# A minibinder against a bacterial rhodanese domain

Let us begin with a methionine. It sat on a helix of our target, a rhodanese domain-containing protein from Pseudomonadota, and the starting design, an 83-residue minibinder, surrounded it with aromatic and aliphatic side chains. Everything you will see, structures and outcomes alike, was computed from modelled interfaces rather than measured.

Here is the target: MSCFHRLHVELMGKSNPQVCGVSRLTAEPISIGARQAWSLMQAETSAKLIDTRSTVEYVMIGHPQGAVHIPWQDDPDWACNPRFTEDIQSLIADDEDKTDGGHSPPILLICRCGERSLEAGKRLMADGLENVYNVESGFEGPLDDKRQRSSVSGWRFDGLPWQQF

And here is the starting binder: QPPYEVDESEVDAYERLFGLNDGEREEFVRIYRKIRRDESLSREEWRFLYEIMEGSGFLERMERAARENRVSVDRYLRLLRQH

Predicted complex (target, then binder):
């Protein structure tokens, strides 16, 4: 069951199994479920939920309540957003006087079904950000047998607050 | 399933936001129904949505609103829809 939208299918970076004798090449964000992400947002007022999907997805499919839209890949070329880390750093800085003793706020990344946001999280951690989480199964989750989403897992499946348009 | 009815006020709002002509409105309504039913869209249907949003200047306005931090993008969309 493909996580990717067909418009978004390009030559994605392939996972390369030829990495021999090397442990993980990059730190990964902590994977959490959508309910856990929502609970964290309620417990930590500094937490930021970042919707990393395309603008068209954010507008037309709907998005989690409280999410800030900062796309990892977007139309027309689906190139990785070169300003991704900078835009998130600006978001955190704009929340001045809300840092709890200089501790990095939780950064929660969500995409359609978890793959794009995992890549985005690896980029943030490689750029030195901490406290990065990836929401497993994303907003819509995987396709089911009827080519419909949100029937197996994800933010909408869990009944968490979201908005169309 | 979901009813086949389309809320005309919602479609009117999209028409204003995206500057849809009659043919584009028809195609948008067809795609919008698929979205409401959680059906997958084809590559061409996604491209159509991108093209109407880009061609109307909507994407540029959203980017500007986000950069200026004047309102959340979600609230900005709601305000545009009501006018």
């Amino acid at each position: 069951m493909s996580c990717f939208h067909r418009l978004h299918v390009e030559l994605m970076g392939k996972s390369n199994p030829q990495v021999c004798g090397v442990s993980r090449l990059t730190a990964e964000p902590i994977s959490i479920g959508a309910r856990q992400a929502w609970s964290l947002m309620q417990a930590e007022t500094s937490a930021k939920l970042i919707d990393t999907r395309s603008t068209v997805e954010y507008v037309m499919i709907g998005h989690p309540q409280g999410a800030v839209h900062i796309p990892w890949q977007d139309d027309p070329d689906w190139a990785c957003n070169p300003r991704f880390t900078e835009d998130i750093q600006s978001l955190i800085a704009d929340d001045e006087d809300k840092t709890d003793g200089g501790h990095s706020p939780p950064i929660l990344l969500i995409c359609r079904c978890g793959e794009r946001s995992l890549e985005a999280g690896k980029r943030l951690m490689a750029d030195g950000l901490e406290n990065v989480y990836n929401v497993e199964s994303g907003f819509e989750g995987p396709l089911d047998d009827k080519r419909q989403r949100s029937s197996v897992s994800g933010w909408r499946f869990d009944g968490l607050p979201w908005q169309q348009f | 399933q979901p009813p086949y009815e389309v809320d005309e006020s919602e479609v009117d709002a999209y028409e204003r936001l995206f500057g849809l002509n009659d043919g584009e409105r028809e195609e948008f309504v067809r795609i919008y129904r698929k979205i409401r039913r959680d059906e997958s869209l084809s590559r061409e249907e996604w491209r159509f949505l991108y093209e109407i949003m880009e061609g109307s200047g909507f994407l540029e306005r959203m980017e500007r609103a986000a950069r200026e931090n004047r309102v959340s993008v979600d609230r900005y969309l709601r305000l545009l829809r009501q006018h």

That methionine was the target's Met60. Around it lay a nonpolar patch of Val56, Val59 and Ile61, and the binder also reached the target's C-terminal residue, Phe165. Each mutant carried a single edit and was compared with the best design so far, which I will call the parent.

## The Met60 patch and its surroundings

We start in binder helix 5, with p.Tyr76Phe. All told, this variant was predicted to bind the target far more weakly. Tyr76 had made no steady contact with the target, yet without its hydroxyl the binder could no longer be placed with confidence. The contacts offered no explanation, although the hydroxyl may have mattered to the binder's own structure. The starting design remained the parent.

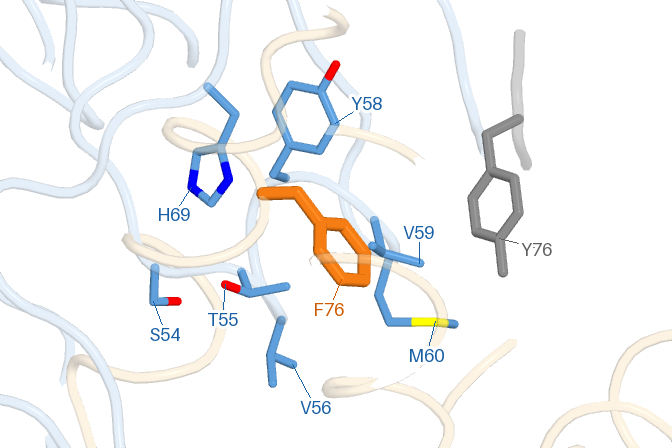
Here p.Tyr76Phe is laid onto the parent's pose, with the old side chain in gray, the new one in orange and target residues, including Thr55, Tyr58 and Val59, in blue. Here and below, any dashes link polar atoms that lie close in one sampled model; the description keeps to bonds found in a majority of the models.

The next mutant, p.Phe18Tyr in helix 1, was classified as strongly affinity-reducing in the prediction. Phe18 had rested against the target's Met60, whereas the tyrosine version had no reliable bound arrangement. Burying a hydroxyl is costly unless it finds a hydrogen-bonding partner, and I would infer that this nonpolar spot offered none. Phe18 stayed.

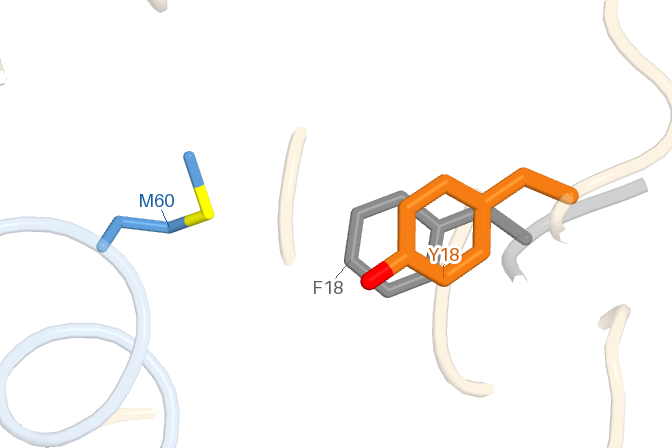
The edit p.Phe18Tyr is overlaid on the parent's pose beside the target's Met60.

Modeling suggested that, upon p.Leu41Ser, the binder lost affinity for the target. Neither side chain at this loop position touched the target consistently, but the binder shifted. Its Ser40 lost a hydrogen bond to the backbone of target Arg147, while its Tyr14 gained one to the backbone of Phe165. Perhaps the leucine had helped hold the loop in shape. The edit was dropped.

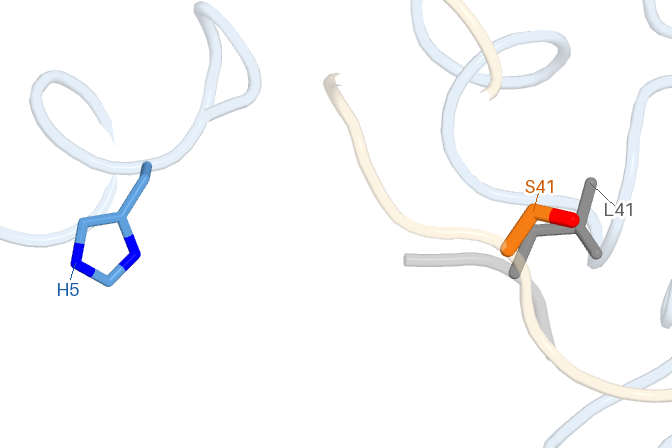
This view shows p.Leu41Ser with the target's His5.

With p.Tyr50Met, in helix 3, the binder may well bind much less avidly, according to the prediction. Tyr50 had lain against both Asp75 and Pro76 of the target. Methionine kept only the Asp75 contact, and the binder moved. Aromatic rings stack well on proline, and a flexible chain was probably a poor substitute for that flat face. The parent kept its tyrosine.

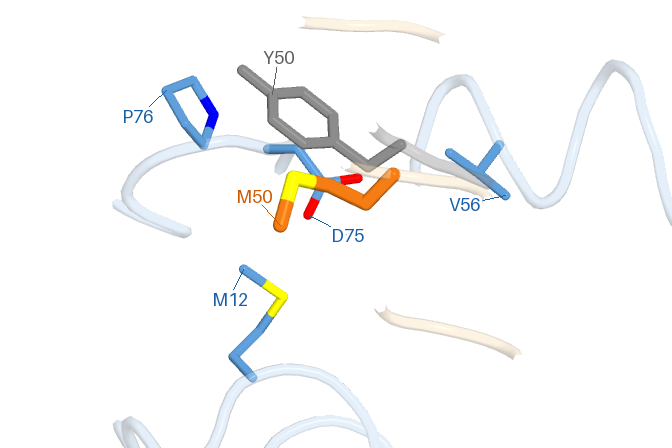
The edit p.Tyr50Met appears with target residues Met12, Val56, Asp75 and Pro76.

## Helices 1 and 5 and the target's C-terminus

With p.Ala13Phe in place, the target was predicted to be engaged better than by the parent. The small alanine in helix 1 had made no lasting contact, but the phenylalanine reached the target's Phe165. As the binder resettled, its Tyr14 and Arg81 formed hydrogen bonds to the Phe165 backbone, and its Trp46 picked up target Leu11. A chain end is often mobile, so enclosing its ring with another aromatic may have helped to anchor it. This mutant became the parent.

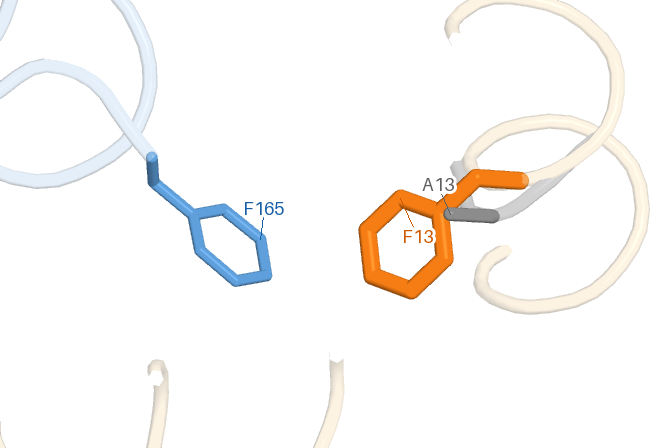
Here we see p.Ala13Phe next to the target's Phe165.

Following p.Val73Gly, in helix 5, the binder was expected to bind far more weakly. In the new parent, Val73 had leaned on the target's Tyr58. Glycine gave up that contact, the binder changed position, and its Met62 came away from target Thr55 and Val59. Glycine both removes a side chain and tends to destabilize a helix, so either effect could have spread the damage. Val73 was retained.

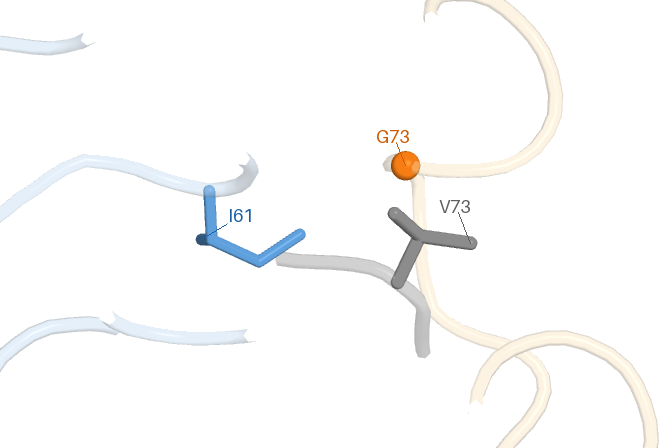
For p.Val73Gly, the parent is laid onto the mutant's pose, with the target's Ile61 drawn.

Back in helix 1, we come to p.Tyr14Phe. All told, this variant bound the target about the same in the prediction. The ring still sat against target Met60 and Phe165, though the hydrogen bond to the Phe165 backbone went with the hydroxyl. Elsewhere, binder Arg43 lost touch with target Leu11. The ring, it seems, supplied most of this residue's value. The parent was unchanged.

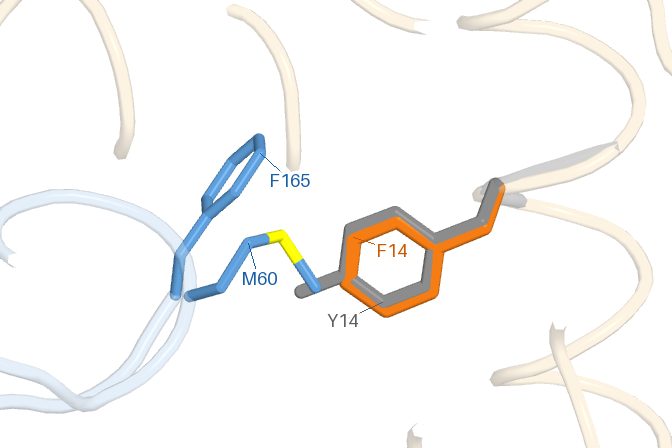
The edit p.Tyr14Phe is shown with the target's Met60 and Phe165.

For the mutant p.Arg81Ile, near the end of helix 5, the computed classification was affinity-reducing. Arg81 had both lain against the target's Phe165 and hydrogen-bonded to its backbone, and isoleucine did neither. Binder Leu17 also lost Phe165, although Asp74 gained packing against target His63. Arginine's long reach and polar tip plausibly suited a terminal residue that a short, branched side chain could not hold. Arg81 stayed.

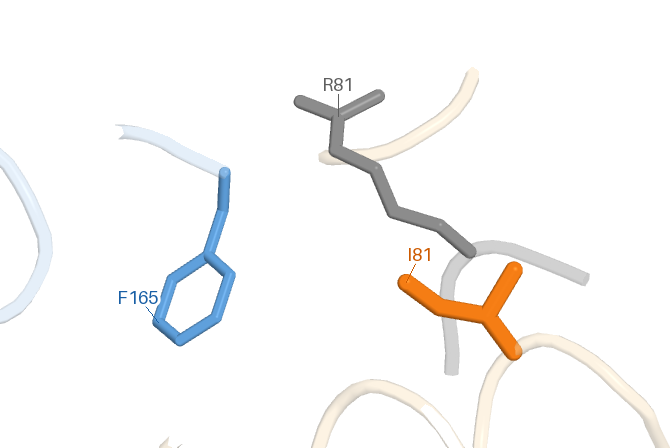
This close-up places p.Arg81Ile beside the target's Phe165.

Modeling suggested that, upon p.Leu80Gly, one position earlier, the binder lost affinity. Neither residue had a steady target contact, so the visible changes lay elsewhere. Binder Leu17 left Phe165, Arg43 left Leu11, and Met62 traded target Val59 for Tyr58. I would read this as a loss of support for neighboring side chains, or of stability in helix 5. The glycine was not carried forward.

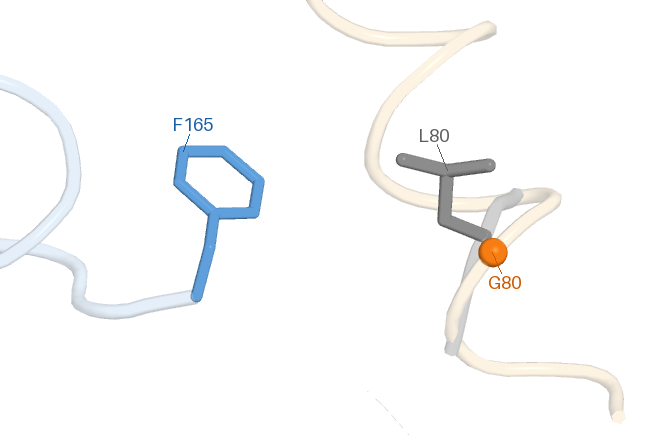
Here p.Leu80Gly is drawn with the target's Phe165.

## The polar edges and the helix 3 contact

With p.Met62Tyr, in helix 4, the predictions indicated that the binder may well bind more avidly. Met62 had touched the target's Thr55 and Val59. Tyrosine kept both and extended to His69, packing against it and forming a hydrogen bond. That seems a good match for a spot where nonpolar surface meets a polar side chain.

Other contacts changed too. Binder Asp38 made a backbone-to-backbone hydrogen bond with target Arg149, and binder Asp74 hydrogen-bonded to Tyr58 and packed against His63. Meanwhile, Arg43 let go of target Leu11, and Val73 of Tyr58. This mutant, carrying Phe13 and Tyr62, became the parent.

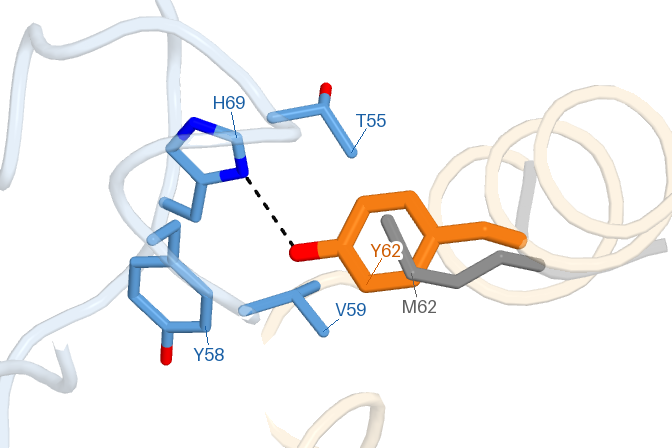
The edit p.Met62Tyr is seen among target residues Thr55, Tyr58, Val59 and His69.

With p.Ser40Tyr in place, the target was engaged about as well as by the parent, in the modelling. This loop serine had only grazed target Glu10, Leu143, Arg147 and Arg149. Tyrosine settled against Leu143 and Arg147, and binder Leu77 gained target Val59. Extra packing at what was probably an exposed rim apparently counted for little, and Ser40 stayed.

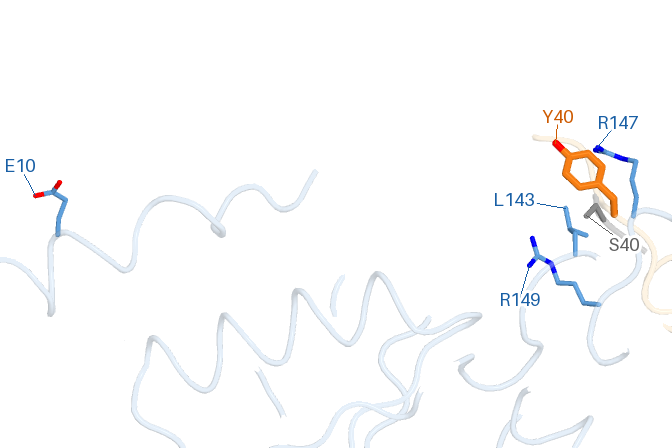
This view shows p.Ser40Tyr with the target's Glu10, Leu143, Arg147 and Arg149.

Following p.Asp74Glu, in helix 5, the binder was predicted to bind about as strongly as before. Asp74 had hydrogen-bonded to target Tyr58 and His63. The longer glutamate kept its bond and packing with His63 but lost Tyr58, which binder Tyr62 now touched. The backbone bond from binder Asp38 to Arg149 disappeared, and binder Arg67 came near the like-charged target Arg83. These changes may have been minor or may have offset one another. The parent stood.

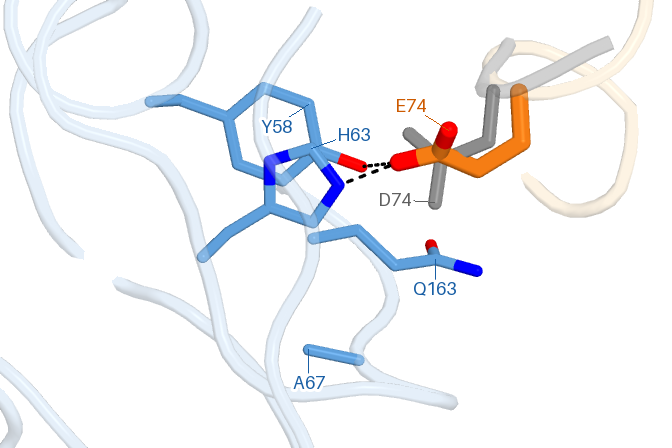
The edit p.Asp74Glu appears with target residues Tyr58, His63, Ala67 and Gln163.

Now we return to the loop for p.Ser40Asp. All told, this variant was expected to bind much like the parent. Where serine had brushed the surface, aspartate formed salt bridges with target Arg112, Arg147 and Arg149 and touched Leu143. Why did complementary charge bring no clear gain? Charged groups must shed water to pair, which can cancel the benefit. With serine, tyrosine and aspartate all faring alike, this looked like a permissive position. The edit was not kept.

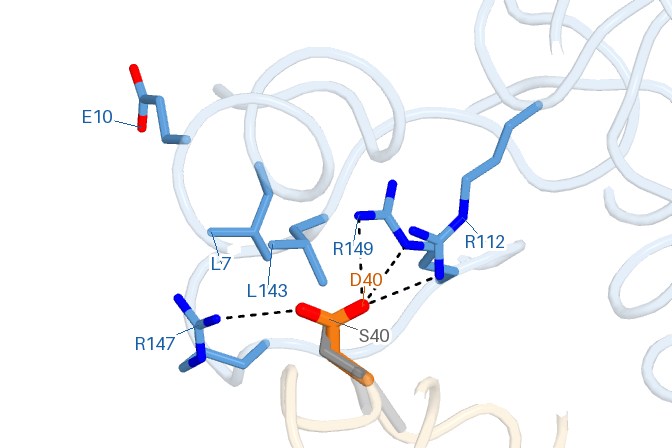
Here p.Ser40Asp is shown with target residues including Arg112, Leu143, Arg147 and Arg149.

The mutant p.Trp46Tyr, in helix 3, was classified by the calculation as roughly affinity-neutral. Trp46 had spanned target Glu10, Leu11, Val56, Glu57 and Ile61, while the smaller tyrosine held only Val56 and Ile61. Binder Leu49 gained Met60, and Asp38 lost its backbone bond to Arg149. Covering the valine and isoleucine may have been the main job here, and either ring could do it. Trp46 remained.

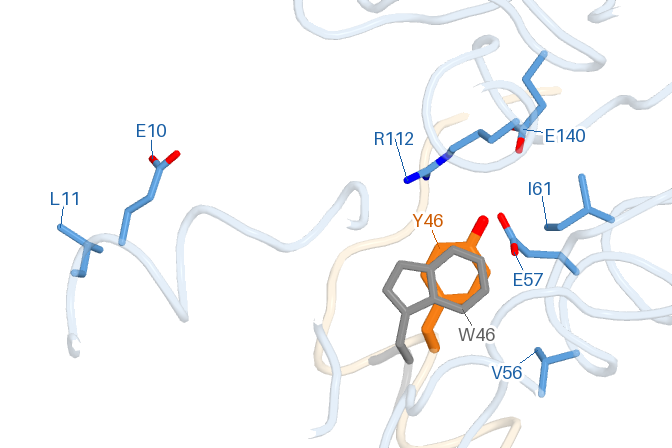
The edit p.Trp46Tyr is drawn with target residues including Leu11, Val56, Glu57 and Ile61.

Modeling suggested that, upon p.Asp74Asn, the binder more or less retained its affinity. Asparagine kept the hydrogen bond to target Tyr58, lost His63 and bonded instead to the backbone of Ala67, while binder Leu77 came against Tyr58. Taken with the glutamate result, this implied that neither the negative charge nor any one partner was essential. The parent kept Asp74.

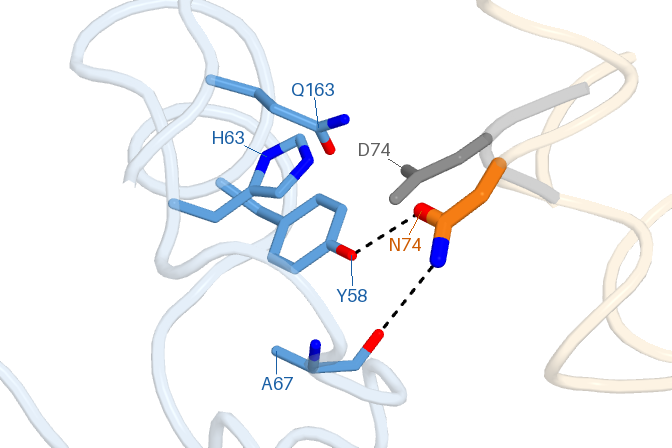
This close-up shows p.Asp74Asn with the target's Tyr58, His63, Ala67 and Gln163.

## What this target wants

The best design overall combined p.Ala13Phe and p.Met62Tyr. It had a confidently modelled interface and was predicted to bind far better than the starting design.

Here is its sequence: QPPYEVDESEVDFYERLFGLNDGEREEFVRIYRKIRRDESLSREEWRFLYEIMEGSGFLERYERAARENRVSVDRYLRLLRQH

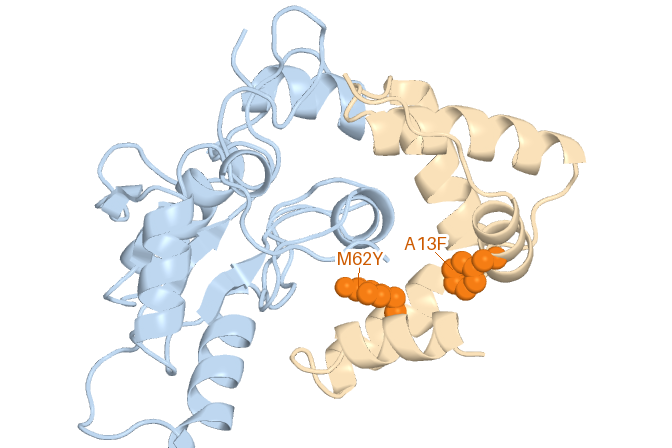
The whole final complex is shown with the target in pale blue, the binder in pale orange and the side chains that differ from the start as orange spheres.

So what should you take away? The predictions favored a nonpolar cover over the target's Val56, Val59, Met60 and Ile61. Binder Phe18, Phe28, Tyr32, Ile35, Leu49, Met53 and Phe58 contributed to it, though of these only Phe18 was tested. Alongside them, either tryptophan or tyrosine served at position 46, and tyrosine was preferred to methionine at position 50, against target Pro76.

They also favored enclosing the target's terminal Phe165, with phenylalanine at binder position 13, an aromatic ring at 14, and arginine at 81 to reach its backbone. At position 62 they preferred tyrosine, which combined packing on target Thr55 and Val59 with a hydrogen bond to His69. Position 74 accepted each hydrogen-bonding side chain tried, and position 40 was indifferent to added bulk or negative charge.

Finally, the predictions argued against adding a hydroxyl at binder position 18, removing the one at 76, putting glycine at 73 or 80, and swapping Leu41 for serine. Several of those residues had no steady target contact when they were edited, so check what a side chain might be supporting before you treat it as spare.